# Side-chain replacements in a minibinder against an archaeal thioesterase superfamily protein

A glutamate near the N terminus of the target, an archaeal thioesterase superfamily protein, placed a negative charge directly beside a hydrophobic stretch of helix. A 64-residue minibinder was modelled against this site and varied one mutant at a time. All structures and binding effects described here were predicted by computation, and none was measured in a laboratory.

Target sequence: MDEQEIIEQLVNRDAFMNYVGIRTKILGEGKAESVLQLEEKHMRLGNFLNGGVICSLVDIAGGTAVLSTSKRNQVTTDLHINFLNPLSKSPARAVGEVIRKGKNICVAKVEVFDGEGKLCAFATGSWFIFRD

Starting binder sequence: SESDGGGTPEQRAERRLKRVILKAAVRVGYVRDPAATDPDAPDALEVKEDAERKVDEVYDALMQ

Co-folded model of the target and the binder:
């Protein structure tokens, strides 16, 4: 049983992400994918995916990519998100990839796509890693 | 033998995997470590039971 597989299961046991409906896979060390099938509760006025839901996808996809490398408890320190196109085609898919692995700070990029493969958001973020 | 930690080979393998799951869960902060909890603390049983339950859930998901 691979430790990445165990960590993936732990990530998918997060109560808030389950409440939203987000499922996450570790694609390899430093890379993760989070997917959300769009439902009415996710949509804002104007029938586009709520920006806060996109922020959640960014956080979990980037955070899981980092977690797959550090395998340590961590917290998000910053997210910077550009909303490039409105997202309305299900599913929403976020791909996180570690771009810098420091001792206590890891940086990842995250790309969010709609169901037709259109890039709808681009982000960078940083995570602080708790070390023993 | 059954007395060598108890159980069948399958049960022993299950216990080994659950220990690996517990170590990972503690390391990533998903559960408090029962072994690092004062056994006389008021919440010691609750910590142990919470960890066992969460480890069992992950184990079951992995074995699907």
């Amino acid at each position: 049983m691979d430790e990445q597989e165990i960590i993936e299961q732990l990530v998918n046991r997060d109560a808030f992400m389950n409440y939203v409906g987000i499922r996450t896979k570790i694609l390899g060390e430093g890379k993760a994918e989070s997917v959300l099938q769009l439902e009415e509760k996710h949509m804002r006025l104007g029938n586009f995916l709520n920006g806060g839901v996109i922020c959640s996808l960014v956080d979990i996809a980037g955070g899981t990519a980092v977690l797959s490398t550090s395998k340590r408890n961590q917290v998000t320190t910053d997210l910077h998100i550009n909303f490039l196109n409105p997202l309305s085609k299900s599913p929403a898919r976020a791909v996180g990839e570690v771009i810098r692995k420091g001792k206590n700070i890891c940086v990842a990029k995250v790309e969010v796509f709609d169901g037709e493969g259109k890039l709808c958001a681009f982000a960078t973020g940083s995570w602080f890693i708790f070390r023993d | 033998s059954e007395s060598d930690g108890g159980g069948t080979p399958e049960q022993r393998a299950e216990r080994r995997l659950k220990r690996v799951i517990l170590k990972a869960a503690v390391r990533v902060g998903y559960v408090r470590d029962p072994a690092a909890t004062d056994p006389d603390a008021p919440d010691a049983l609750e910590v142990k039971e919470d960890a066992e339950r969460k480890v069992d859930e992950v184990y079951d998901a992995l074995m699907q």

In binder helix 1, Leu17, Ile21 and Ala25 lay against target Met1, Ile6 and Leu10, respectively, while Arg27 paired with the glutamate, target Glu3, and Val28 met target Leu67 and Lys71. Binder Tyr30, in the following loop, covered target Leu10 and Arg13, and helix 2 contributed Glu57, Val58 and Leu62. Each mutant was built on and compared with the template, meaning the best binder up to that point. Replacements were carried forward only when a mutant became the template.

## Helix 1 and the adjoining loop

The first mutant was p.Val20Met + p.Val28Asn. Binder Val20 had only grazed target Ile6, whereas Val28 had rested against target Leu67 and Lys71. With this pair, predicted binding got worse. The mutant could not be placed reliably on the target. A polar amide may have suited the surface of target Leu67 poorly, although the effects of the replacements were not separated.

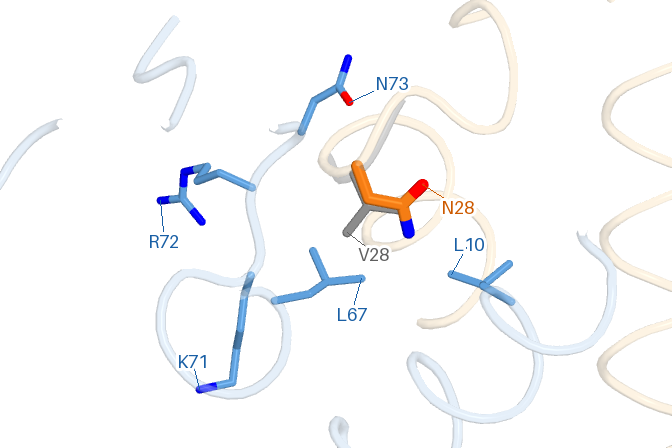
Binder p.Val28Asn near target Leu67, Lys71 and Arg72, with the old side chain in gray, the new one in orange and target residues in blue. Throughout, dashed lines are the polar contacts of just the one model drawn; the description keeps to bonds found in a majority of the models.

In p.Arg27Phe + p.Gly29Arg, the original arginine had formed a salt bridge with target Glu3, hydrogen bonded to the backbone of target Lys71 and Asn73, and lain against target Lys71 and the like-charged Arg72. The loop glycine had brushed target Asn73. The computed outcome was a strongly destabilized complex. No dependable binding arrangement emerged, perhaps because phenylalanine could not supply the polar bonds of the arginine side chain, or because the loop needed glycine.

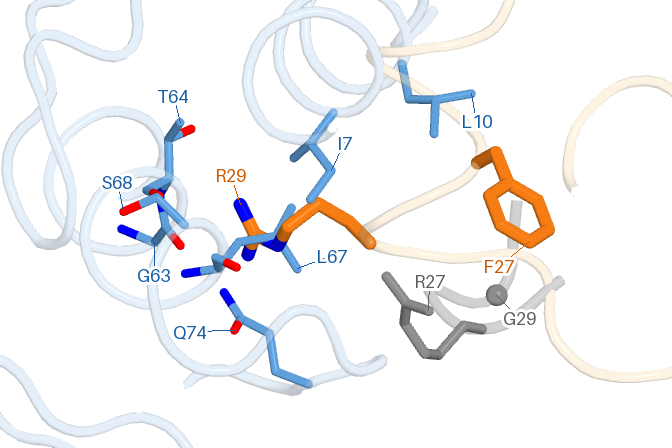
Binder p.Arg27Phe + p.Gly29Arg laid onto the template's pose, with target Ile7, Leu10, Leu67 and Gln74.

The single replacement p.Val20His altered the helix 1 residue that had skimmed target Ile6. Under this change, predicted affinity held about steady. The histidine made no persistent contact with the target, suggesting that neither side chain contributed much in this template.

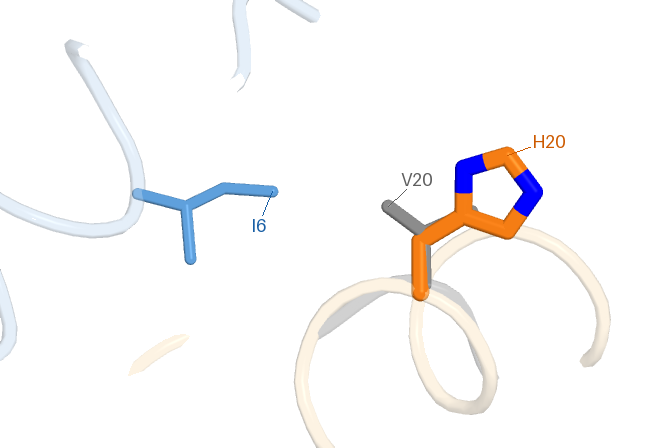
Binder p.Val20His beside target Ile6.

## Helix 2 opposite target Leu10 and Arg13

The mutant p.Glu57Asp + p.Val58Asp changed adjacent residues of helix 2. Binder Glu57 had hydrogen bonded through its backbone to target Arg13, and Val58 had leaned on target Leu10. This mutant showed much poorer predicted binding, and its position on the target was uncertain. A carboxylate is costly to bury against leucine, which made position 58 the likelier cause, though it was not tested alone.

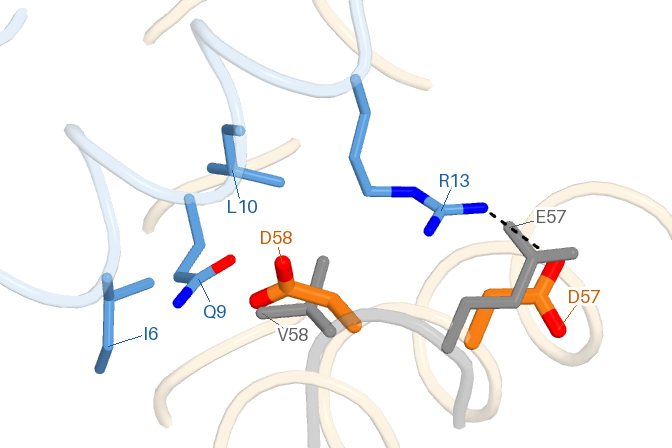
Binder p.Glu57Asp + p.Val58Asp with target Ile6, Gln9, Leu10 and Arg13.

## The C-terminal turns of helix 1 and their surroundings

Binder Ala24, exchanged in p.Ala24Val, had made only glancing contact with target Glu3, Ile6 and Leu10. When it came to this replacement, modelled binding got better, and the mutant became the template. Valine packed against target Glu3 and Ile6, its additional methyl groups probably filling space that alanine had left open.

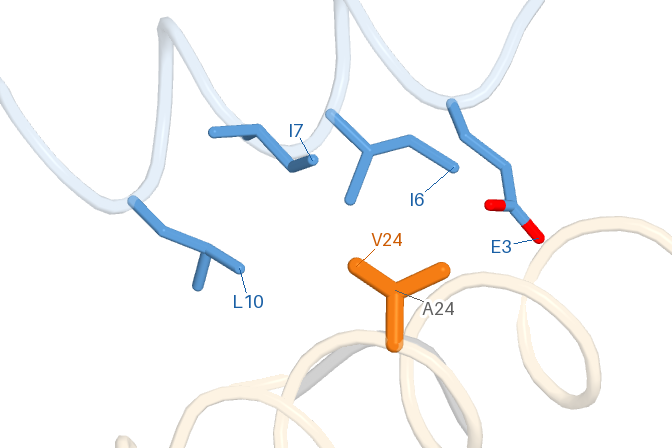
Binder p.Ala24Val among target Glu3, Ile6, Ile7 and Leu10.

Next, p.Val24Tyr put an aromatic ring where valine had met target Glu3 and Ile6. The predicted outcome was a less stable complex. Tyrosine kept those contacts and added a hydrogen bond to target Glu3, but binder Arg27 lost its salt bridge to that glutamate and its hydrogen bond to the target Lys71 backbone. The ring appeared to displace interactions worth more than the one it brought.

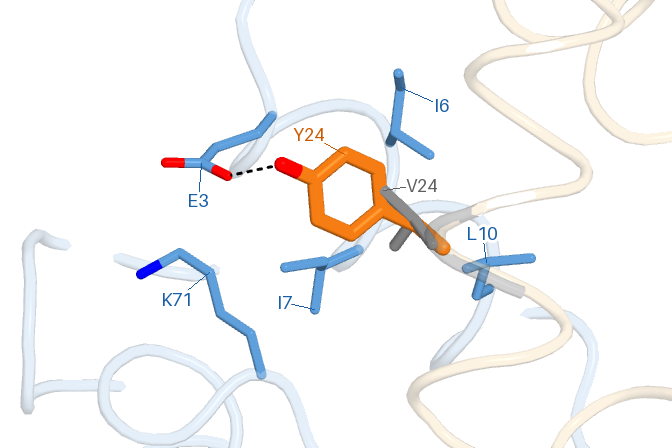
Binder p.Val24Tyr with target Glu3, Ile6 and Lys71.

The replacement p.Gly29Lys added a side chain just beyond helix 1, where glycine had lightly touched target Asn73. Under it, computed affinity went down sharply, and no credible docked structure was obtained. Since nothing else had changed, the loss belonged to position 29. Glycine can adopt backbone angles unfavorable to other residues, and the turn out of the helix may have required that freedom.

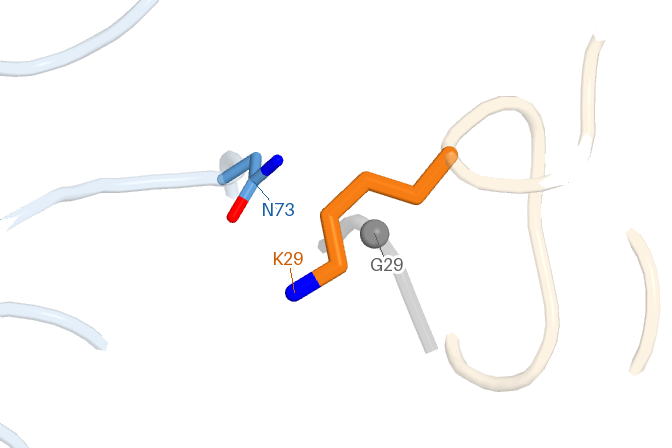
Binder p.Gly29Lys superimposed on the template's pose, next to target Asn73.

In p.Ala25Ser + p.Val28Leu + p.Leu62Ile, the alanine had contacted target Leu10, the valine target Leu67, Lys71 and Arg72, and the helix 2 leucine target Met1, Glu5 and Gln9. The mutant showed essentially unchanged predicted binding. Binder Ser25 stayed on target Leu10, Leu28 additionally reached target Ile7, and Ile62 exchanged target Met1 for Ile6. These modest changes seemed to redistribute the packing without net benefit.

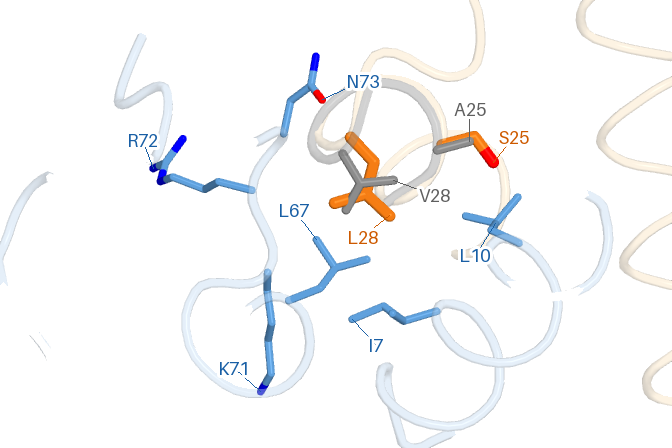
Binder p.Ala25Ser + p.Val28Leu with target Ile7, Leu10, Leu67, Lys71 and Arg72.

## The face along the target's N-terminal helix

The pair p.Val20His + p.Asp50Asn replaced a valine at the fringe of target Ile6 and a helix 2 aspartate with no lasting target contact. For this pair, expected binding stayed about where it was. Histidine now lay against target Glu3, while binder Asn50 remained unengaged. Simply touching the glutamate apparently added little.

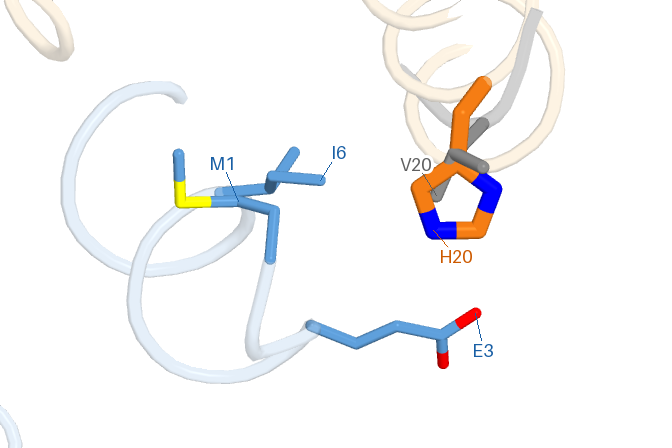
Binder p.Val20His near target Met1, Glu3 and Ile6.

The mutant p.Leu17Asp + p.Val20His + p.Ala25Met spanned helix 1, where Leu17 had rested on target Met1, Val20 had grazed target Ile6 and Ala25 had met target Leu10. The modelled outcome was a more stable complex, and all three replacements entered the template. Binder Asp17 and Met25 kept their predecessors' partners, and His20 both packed against and hydrogen bonded to target Glu3. Binder Ile21 and Tyr59 also gained contact with target Met1, as did binder Val58 with target Arg13. Fuller coverage of target Leu10 by methionine and the new hydrogen bond were plausible contributors, but no single replacement could be credited.

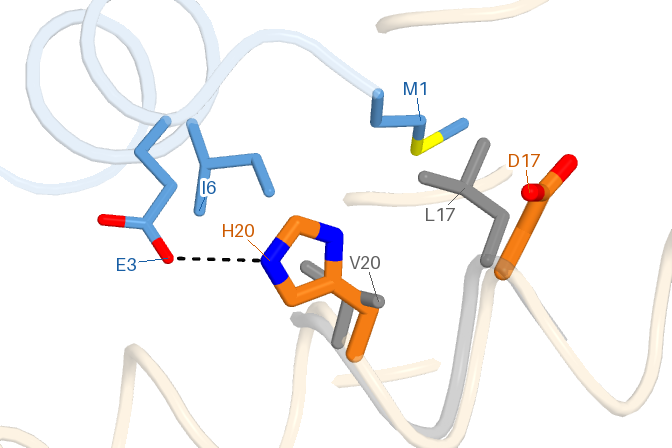
Binder p.Leu17Asp + p.Val20His with target Met1, Glu3 and Ile6.

In p.Met25Gln + p.Glu57Phe, the methionine had covered target Leu10, and the glutamate had held target Arg13 through a backbone hydrogen bond and a salt bridge. Under these replacements, predicted affinity went down steeply. The binder found no well-defined position on the target. Setting an amide against leucine and removing the arginine's charge partner could each have contributed.

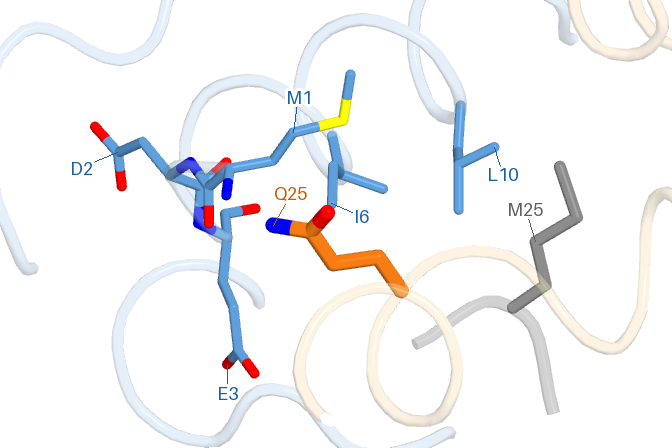
Binder p.Met25Gln laid onto the template's pose, with target Met1, Glu3, Ile6 and Leu10.

Of the residues changed in p.Pro9Ala + p.His20Tyr + p.Ala41Asp, only the histidine had engaged the target, through packing and a hydrogen bond at Glu3. This mutant showed about the same computed binding as the template. Tyrosine lay against target Met1 and Ile6 instead, and binder positions 9 and 41 still made no sustained contact. Hydrophobic packing may have offset the lost hydrogen bond.

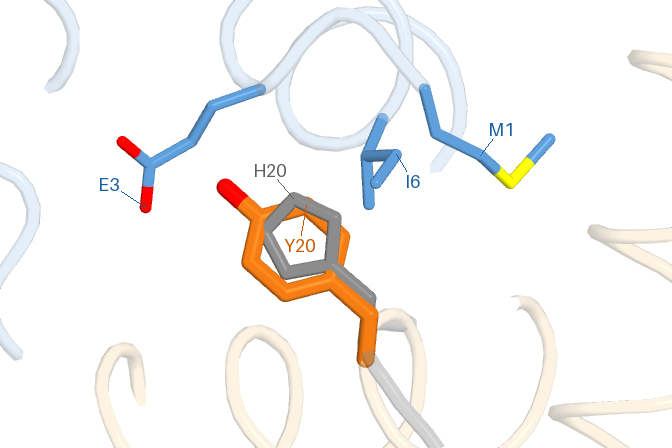
Binder p.His20Tyr beside target Met1, Glu3 and Ile6.

## Around target Glu3 and the Lys71 to Asn73 loop

The mutant p.His20Arg + p.Arg27Ser + p.Gly29Gln changed the histidine and arginine that had bonded to target Glu3, along with the glycine bordering target Asn73. Binder Arg27 had also held the target backbone at Lys71 and Asn73. Here, predicted binding got far worse, and the complex could not be modelled with confidence. Serine was probably too short to bridge the glutamate and the target loop, although losing the glycine might have been sufficient by itself.

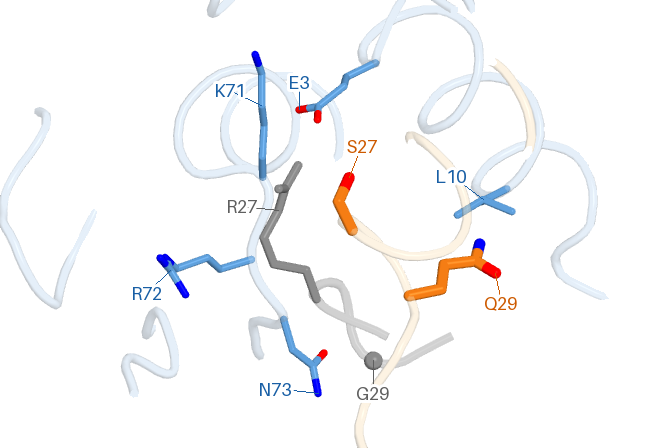
Binder p.Arg27Ser + p.Gly29Gln overlaid on the template's pose, with target Glu3, Lys71, Arg72 and Asn73.

The reversion p.Val24Ala trimmed the side chain that had sat against target Glu3 and Ile6. Its computed outcome was a destabilized complex. Alanine scarcely reached either residue, and binder His20 lost its hydrogen bond to target Glu3. New contacts from binder Arg27 to target Lys71 and from binder Met63 to target Met1 did not compensate. Valine thus appeared both to fill space and to support a neighboring polar bond.

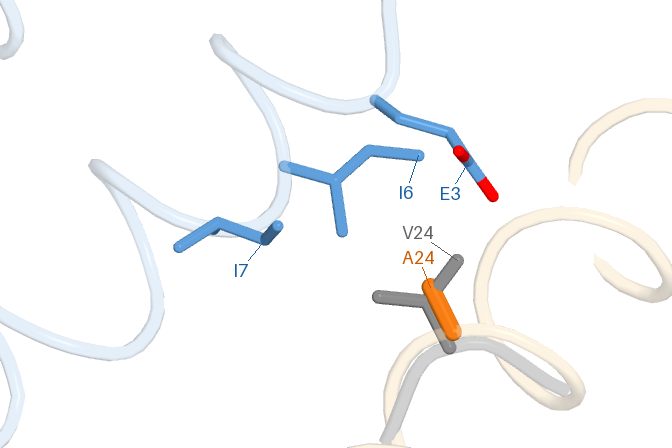
Binder p.Val24Ala with target Glu3, Ile6 and Ile7.

In p.Arg27Asn + p.Gly29Ala + p.Ala61Gly, the arginine had linked target Glu3 to the backbone of target Lys71 and Asn73. The glycine had brushed target Asn73, and the helix 2 alanine target Gln9 and Arg13. Under this combination, expected affinity went down greatly, leaving no trustworthy structure of the complex. A lost salt bridge, a strained turn or a helix loosened by glycine could each have been responsible.

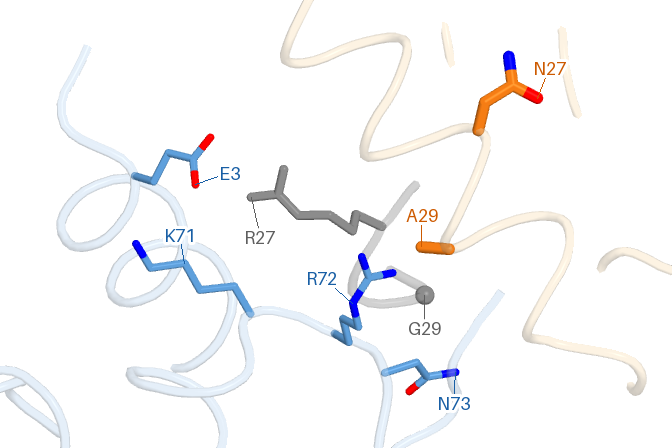
Binder p.Arg27Asn + p.Gly29Ala laid onto the template's pose, near target Glu3, Lys71, Arg72 and Asn73.

## From target Met1 to Arg13, and the periphery

The pair p.His20Lys + p.Glu57Asp altered the histidine bonded to target Glu3 and the glutamate paired with target Arg13. The mutant showed better predicted binding and became the template. Binder Lys20 hydrogen bonded to the backbone of target Met1, while Asp57 kept the salt bridge to target Arg13 without the earlier backbone hydrogen bond. The long, flexible lysine may have helped secure the target's N terminus, but neither replacement was isolated. The tolerance of aspartate at position 57 also pointed to p.Val58Asp as the cause of the earlier loss in helix 2.

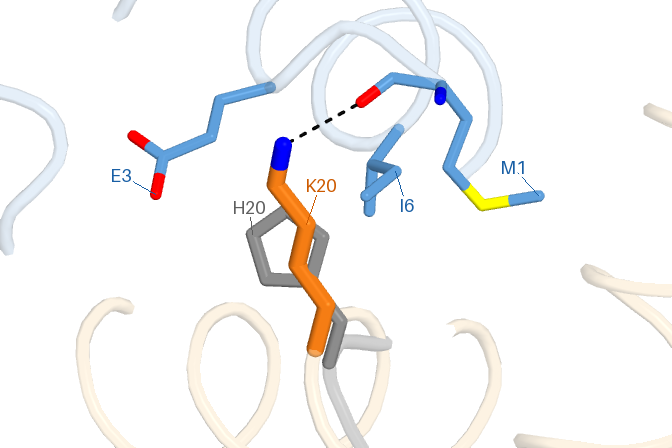
Binder p.His20Lys with target Met1, Glu3 and Ile6.

Binder Ile21, changed in p.Ile21Thr, had nestled against target Met1 and Ile6. With threonine there, modelled binding got worse. The smaller, more polar side chain hardly reached either residue, although binder Val58 regained contact with target Leu10. This patch seemed to need a full-sized hydrophobic partner.

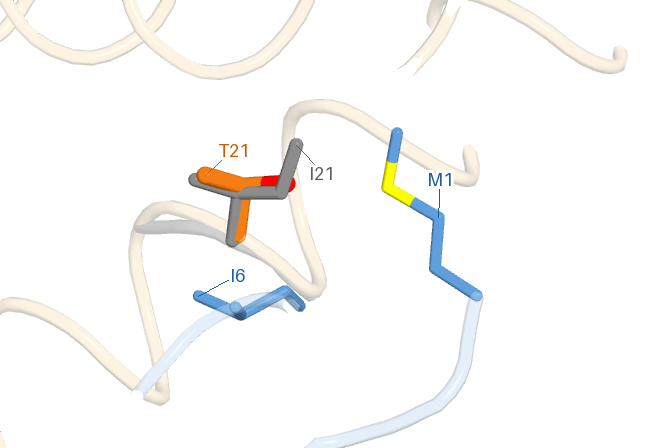
Binder p.Ile21Thr beside target Met1 and Ile6.

In p.Asp17Met + p.Val24Pro, the aspartate had lain against target Met1 and the valine against target Glu3 and Ile6. The predicted outcome was a less stable complex. Both new residues kept those partners, but binder Lys20 lost its hydrogen bond to target Met1, Tyr59 lost its packing there, and Leu62 parted from target Glu5. Proline lacks the amide hydrogen that a helix uses for bonding, so it may have distorted helix 1 and shifted the binder.

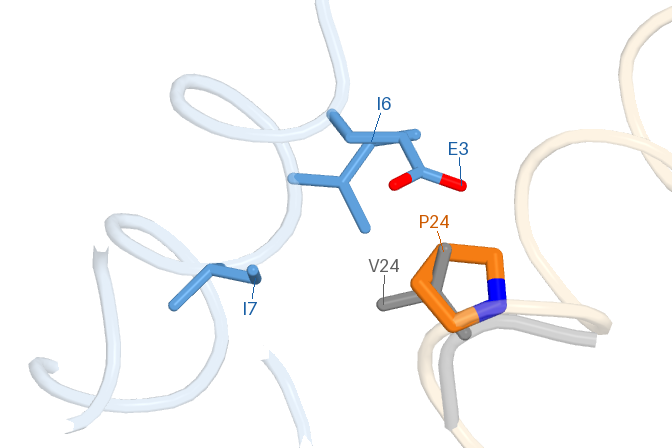
Binder p.Val24Pro with target Glu3, Ile6 and Ile7.

The replacement p.Ala13Glu introduced a charge at a helix 1 position that had made no regular contact with the target. Under it, predicted affinity held roughly steady. The glutamate was equally unengaged, presumably because it lay outside the interface.

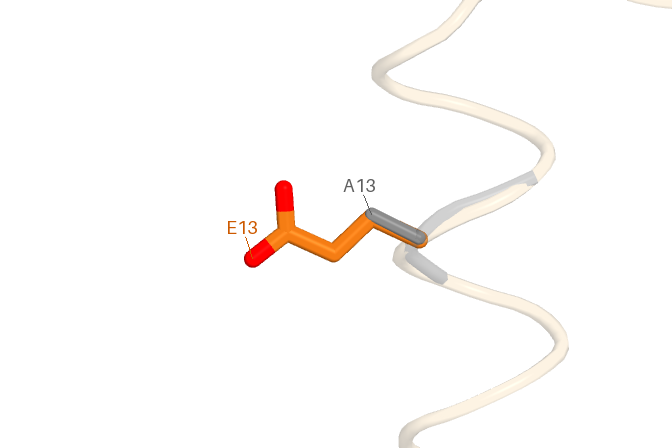
Binder p.Ala13Glu, with no target residue close enough to be drawn.

## The interface as a whole

The best design carried p.Leu17Asp + p.Val20Lys + p.Ala24Val + p.Ala25Met + p.Glu57Asp. Its predicted binding was far better than that of the starting binder, and its interface was modelled with confidence.

Final binder sequence: SESDGGGTPEQRAERRDKRKILKVMVRVGYVRDPAATDPDAPDALEVKEDAERKVDDVYDALMQ

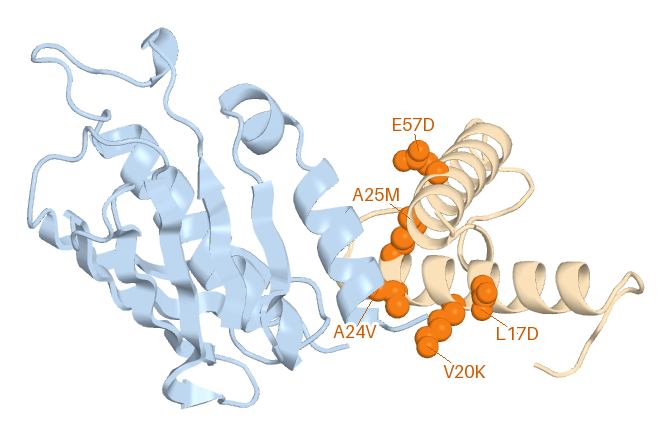
The whole final complex, with the target in pale blue, the binder in pale orange and side chains that differ from the start as orange spheres.

The predictions favored a hydrophobic face on binder helix 1: isoleucine at 21 against target Met1 and Ile6, valine at 24 against target Glu3 and Ile6, methionine at 25 on target Leu10, and valine or leucine at 28 on target Leu67. Single replacements supported positions 21 and 24, with valine at 24 preferred to both a smaller and a much larger residue. Binder Tyr30, Val58, Tyr59 and Leu62 completed the packing.

Around that face, the favored design placed Arg27 between target Glu3 and the target loop backbone, an acidic residue at 57 opposite target Arg13, and lysine at the more permissive position 20, within reach of the target Met1 backbone. It accepted aspartate at 17 and retained glycine at 29. Every mutant lacking that glycine fared far worse, and because binder Arg27 was only replaced alongside it, the case for the arginine rested mainly on its contacts. The predictions argued against any side chain at binder position 29, alanine, tyrosine or proline at 24, a small polar residue at 21 and, less certainly, an amide at 25 or 28, an aromatic ring at 57 or a negative charge at 58.